The target is a hydrolase from Coprobacillaceae.

Target sequence: MFLIISPVYLTGAHQNTDELKIIYNQIAKKEKSINACSLDGQAVYTWGYPTTKGRILVTGDAYKNLIPTGHAAIVYSQNRVVEALSNGVVTGKNDWNKSKNTCWGLYVTDVTENQAKKVADWCYSQRGKPYNIKYYDVNTRSKFYCSQLVWAGFKDKYNVDLNTSQYGAAVHPLELVSSDKTMILYKR

Starting binder: MEIRAIFDNSKYVFFLFGGRIFRFPRGAKFTAEAVRREAKKNDDVPPSIDYEELARRLRRYRRRR

All structures and outcomes here are computed, so every statement about binding rests on a predicted interface and none on a measurement.

## Candidate 1

Phe14Pro and Ile21Phe change the binder's second and third strands. The starting design, our first reference, has no reliable placement on the target, so neither old residue has known contacts. Predicted affinity is lower. The candidate also lacks a dependable pose, though proline, having no backbone NH, may disrupt the strand.

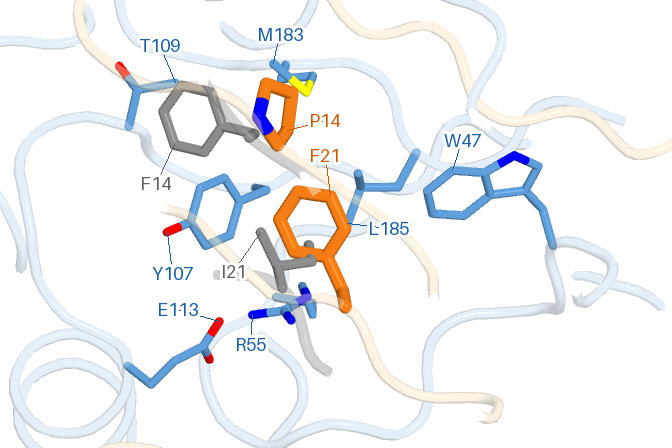
Ile21Phe and Phe14Pro near target Trp47, Tyr107 and Met183, with old side chains gray, new ones orange and target residues blue. Dashes in these pictures mark polar contacts in a single prediction; the text goes by what most predictions agree on, which may be fewer bonds.

## Candidate 2

Arg4Phe, in the binder's first strand, accompanies Ile21Tyr, again with no trustworthy contacts to start from. The pair lowers predicted affinity. The binder remains unplaced, so we cannot tell which aromatic ring is unwelcome.

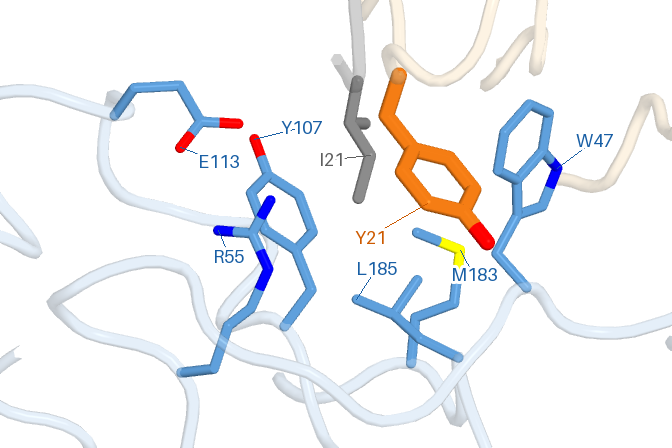
Ile21Tyr with target Trp47, Arg55 and Tyr107.

## Candidate 3

Glu2Met changes a binder loop, while Arg4Val and Phe7Tyr change the first strand; none of these positions has an established partner. Predicted affinity is about the same. Removing two charges and adding a hydroxyl still yields no convincing pose.

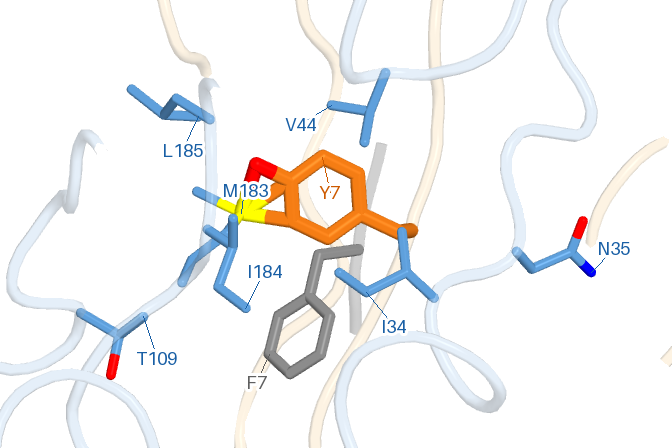
Phe7Tyr with target Ile34, Met183 and Ile184.

## Candidate 4

Lys11Asn removes a loop charge from the still unplaced binder, and Phe14Ile and Ile21Leu reshape two hydrophobic strand residues. Predicted affinity comes out lower. No reliable contacts emerge to explain it.

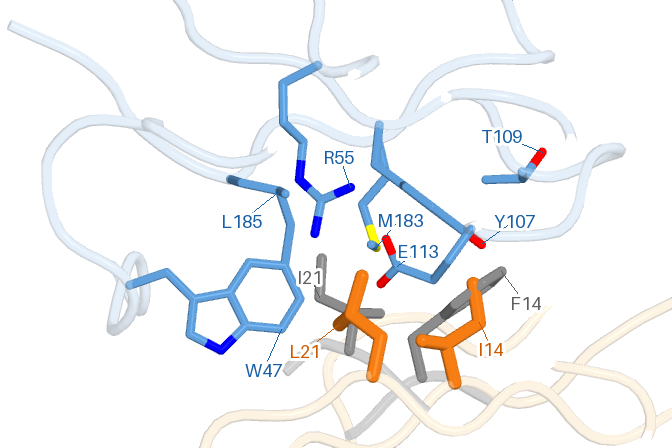
Ile21Leu and Phe14Ile with target Trp47, Tyr107 and Met183.

## Candidate 5

Phe7Arg and Leu16Lys put positive charges on the binder's first two strands, and Tyr51Phe removes a hydroxyl from its second helix. The old residues have no assignable contacts. Predicted affinity is higher, and these edits become part of the reference.

A credible pose now appears. Arg7 lies against the target's Ile34 and Met183 and hydrogen-bonds to the backbone of Ile184. Lys16 rests on target Trp47, while Phe51 has no consistent partner. Arginine plausibly suits its site by combining a greasy stem with a hydrogen-bonding tip, but no edit is tested alone.

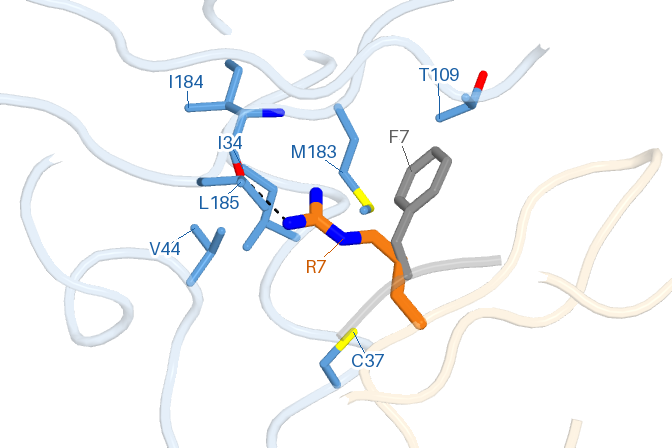
Phe7Arg with target Ile34, Met183 and Ile184.

## Candidate 6

Lys16Arg enlarges the binder residue resting on target Trp47. Asn42Asp charges a loop residue that hydrogen-bonds to the backbone of target Glu113. The result is lower predicted affinity, and the pose becomes uncertain. Arginine may fit poorly, or aspartate may miss the amide's ability to donate a hydrogen bond; this pair cannot separate the two.

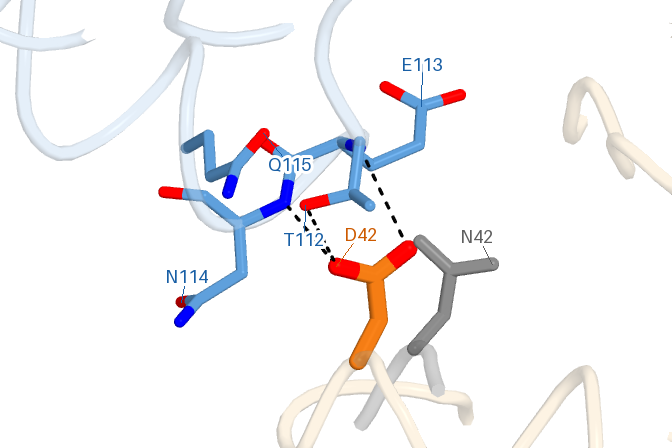
Asn42Asp with target Thr112, Glu113 and Asn114.

## Candidate 7

Arg20Gln and Arg23Glu alter the binder's third strand. Arg20 sits near the target's like-charged Lys117. Arg23 hydrogen-bonds to the backbone of target Thr109 and Asp110 and leans on Asp110 and Val111. Predicted affinity is far lower, with no reliable pose. I suspect position 23, since glutamate cannot donate those bonds and brings negative charge toward Asp110.

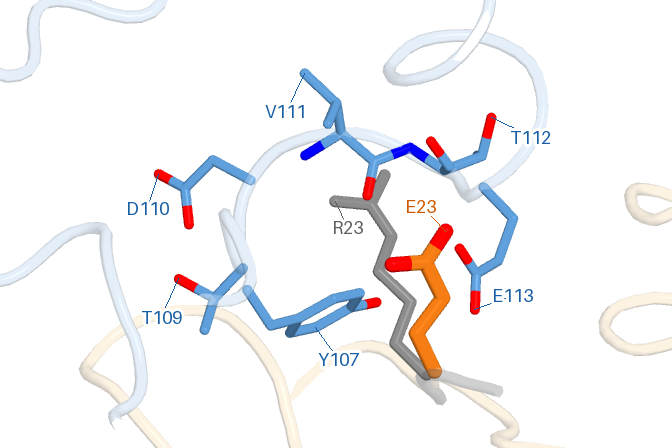
Arg23Glu laid onto the earlier pose, with target Thr109, Asp110 and Val111.

## Candidate 8

Here the edits are Ile6Ala, Phe14Arg and Arg23Lys. Binder Ile6 touches target Trp47, Phe14 nestles against target Tyr107, Thr109 and Met183, and Arg23 holds the backbone of Thr109 and Asp110. Together they give much lower predicted affinity and an unresolved pose. A charge probably suits the largely nonpolar site of Phe14 badly, and lysine lacks arginine's spread of hydrogen-bond donors, but either could be responsible, as could the smaller residue 6.

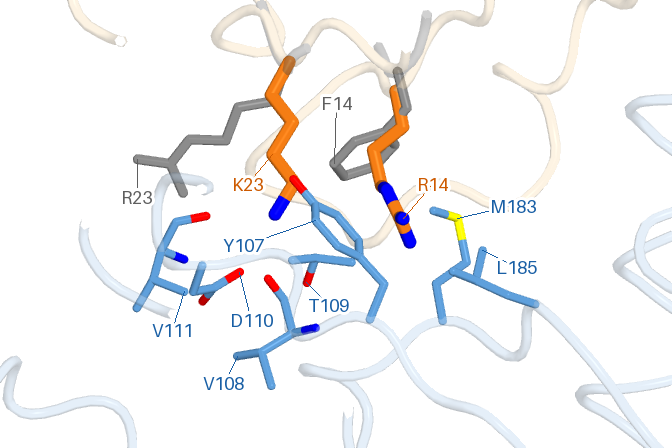
Phe14Arg and Arg23Lys laid onto the earlier pose, with target Tyr107, Thr109, Asp110 and Met183.

## Candidate 9

Lys16Leu restores the binder's original residue against target Trp47, and Arg20Lys swaps the cation near target Lys117. Predicted affinity is essentially unchanged, so the reference stays. Leu16 still covers Trp47, Lys20 still faces a like charge, and binder Ile6 picks up target Leu39. Position 16 therefore seems to need an aliphatic surface more than a charge.

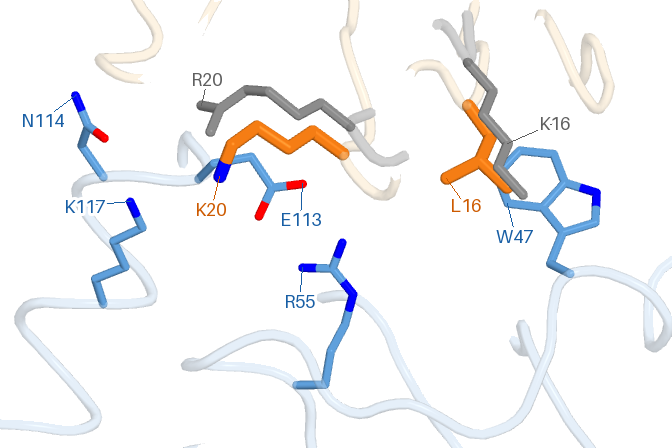
Arg20Lys and Lys16Leu with target Trp47, Glu113 and Lys117.

## Candidate 10

Arg4Thr shortens a binder residue that only grazes target Asp40 and Gln42, and Arg20Met neutralizes the one near target Lys117. This time predicted affinity is higher, and both edits are carried forward.

Thr4 makes no lasting contact, Met20 just brushes target Glu113, and binder Ile6 gains target Leu39. That last contact also appears in candidate 9 without benefit, so relief of repulsion from Lys117 is the likelier explanation, although threonine may also steady the strand.

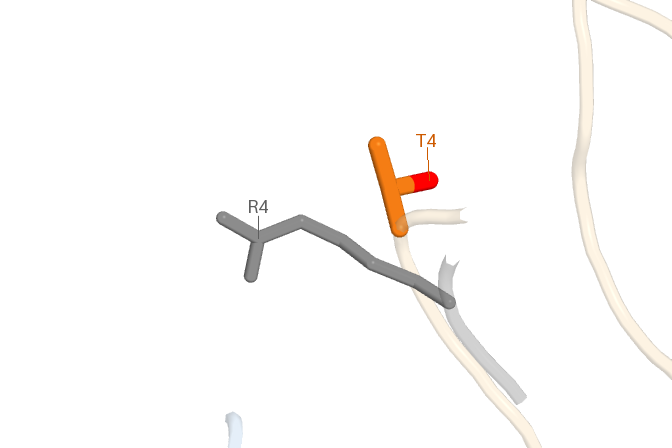
Arg4Thr, with the old binder laid onto the new pose and no target residue close enough to draw.

## Candidate 11

Arg7Ile and Phe15His come next. In the reference, binder Arg7 contacts target Ile34, Cys37, Val44, Trp47 and Met183 and hydrogen-bonds to the backbone of Val44 and Ile184. Phe15 only skims Trp47. Predicted affinity ends up lower.

Ile7 keeps Trp47 and Met183 but loses the rest, while His15 stays marginal. Binder Ile6, Lys41 and Asn42 also lose contacts with target Leu39, Asn114 and Glu113, respectively. Position 7 apparently needs reach and hydrogen-bond donors, which would also fit the unplaced designs carrying phenylalanine or tyrosine there.

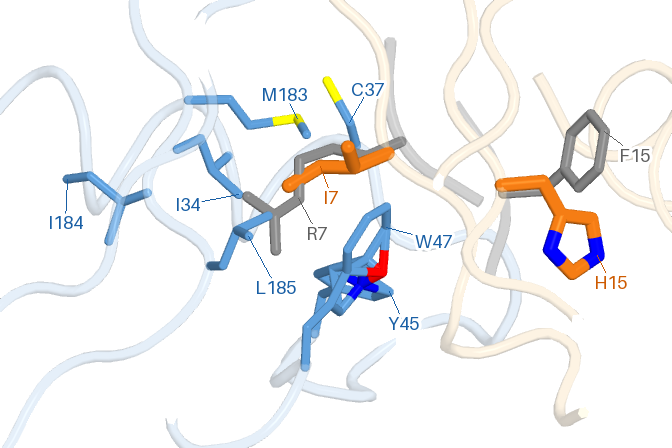
Arg7Ile and Phe15His with target Ile34, Trp47, Met183 and Ile184.

## Candidate 12

Thr4Ser trims a binder residue with no regular partner. Ile21Glu replaces one that sits against target Trp47, Tyr107 and Leu185 and whose backbone hydrogen-bonds to Glu113. Far lower predicted affinity follows, and the pose is no longer dependable. The likely cost is putting a carboxylate into a hydrophobic patch, close to an acidic target residue.

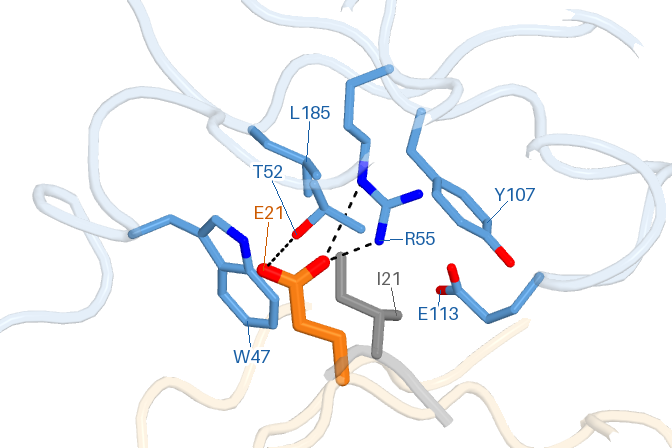
Ile21Glu with target Trp47, Tyr107, Glu113 and Leu185.

## Candidate 13

Lys11Val replaces the binder loop residue that forms a salt bridge with target Asp110. Tyr61Arg replaces a second-helix residue lying on target Leu39. Predicted affinity is much lower, and the binder cannot be placed with confidence. Valine cannot keep the ion pair and arginine may cover leucine less well, so either loss could matter.

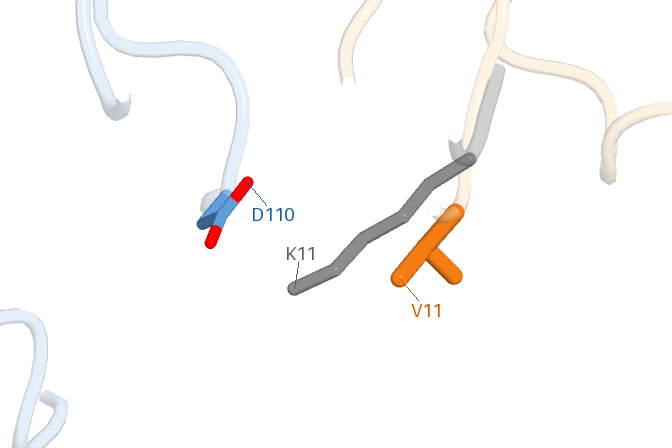
Lys11Val laid onto the earlier pose, with target Asp110.

## Candidate 14

Phe14Ile is now combined with the binder loop edits Gly19Arg and Asp43Glu. Phe14 contacts target Tyr107, Thr109 and Met183, Gly19 has no stable partner, and Asp43 hydrogen-bonds to target Asn114. The combination leaves predicted affinity far lower, without a convincing pose. Isoleucine may not fill the ring's space, though losing a flexible glycine or lengthening the acid could also hurt.

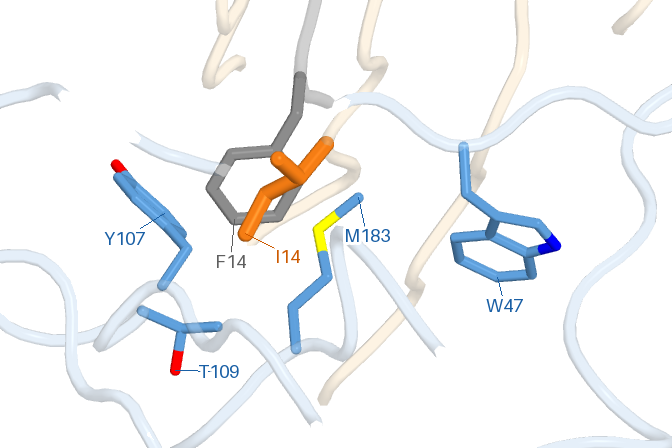
Phe14Ile with target Trp47, Tyr107, Thr109 and Met183.

## Candidate 15

Ile6Ser shrinks the binder residue touching target Leu39, and Asn42Asp returns at a position now resting against target Glu113. Predicted affinity is far higher, making this the reference.

Ser6 only glances off target Trp47. Asp42 stays against Glu113 despite their like charges and forms a salt bridge with target Lys117. Binder Lys41 gains a backbone-to-backbone hydrogen bond with target Asn114, while Lys16 loses one to the backbone of Trp47. Better anchoring of this loop is a plausible cause, though Ser6 may contribute. Candidate 6 pairs the same aspartate with Arg16 and Arg20, so its value appears to depend on context.

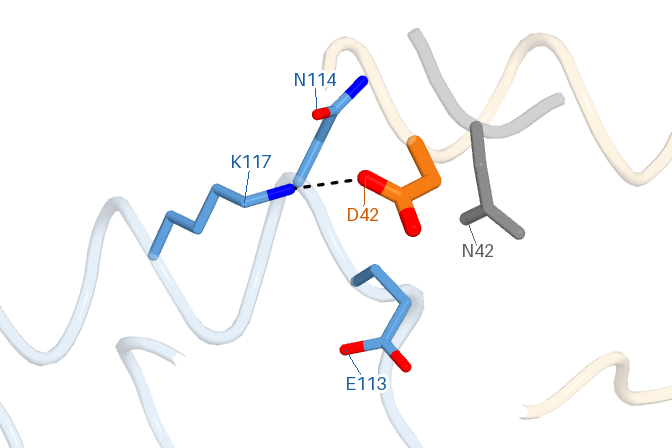
Asn42Asp with target Glu113, Asn114 and Lys117.

## Candidate 16

Phe14Tyr adds a hydroxyl to the binder ring lying against target Tyr107, Thr109 and Met183. Arg23Asn shortens the residue that hydrogen-bonds to the backbone of target Thr109 and Val111. Predicted affinity is far lower, and the pose becomes unreliable. Asparagine probably cannot reach that backbone, and the hydroxyl may lack room or a partner.

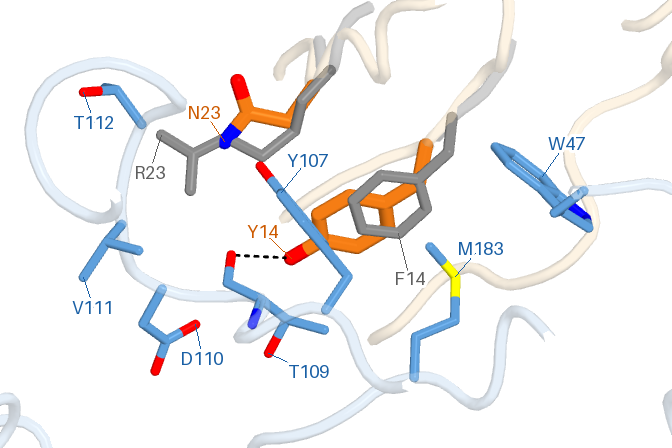
Phe14Tyr and Arg23Asn with target Tyr107, Thr109, Val111 and Met183.

## What the predictions favor

Candidate 15 is the best design overall, with a confidently modelled interface and far higher predicted affinity than the start. It carries Arg4Thr, Ile6Ser, Phe7Arg, Leu16Lys, Arg20Met, Asn42Asp and Tyr51Phe.

Final binder: MEITASRDNSKYVFFKFGGMIFRFPRGAKFTAEAVRREAKKDDDVPPSIDFEELARRLRRYRRRR

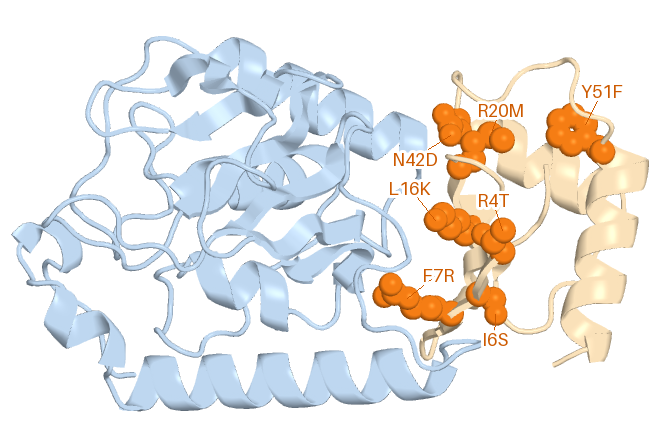
The final complex, with the target pale blue, the binder pale orange and side chains that differ from the start as orange spheres.

The predictions favor a hydrophobic center, with binder Phe14 and Ile21 covering the target's Trp47, Tyr107, Met183 and Leu185. Binder Ala5 and the aliphatic stem of Lys16 add to the cover on Trp47.

Around that center, they favor long hydrogen-bond donors that reach the target's backbone: binder Arg7 to Ile184, and Arg23 to Thr109 and Val111. Charges pair across the edges, binder Lys11 with target Asp110 and binder Asp42 and Asp44 with target Lys117, while binder Lys41 and Asp43 hydrogen-bond to target Asn114.

Because the edits come in groups, the warnings are inferences. The predictions argue against charge at binder positions 14 and 21, reshaping the ring at 14, shortening the arginines at 7 and 23, losing the cation at 11, and keeping a positive side chain at 20 beside the target's Lys117.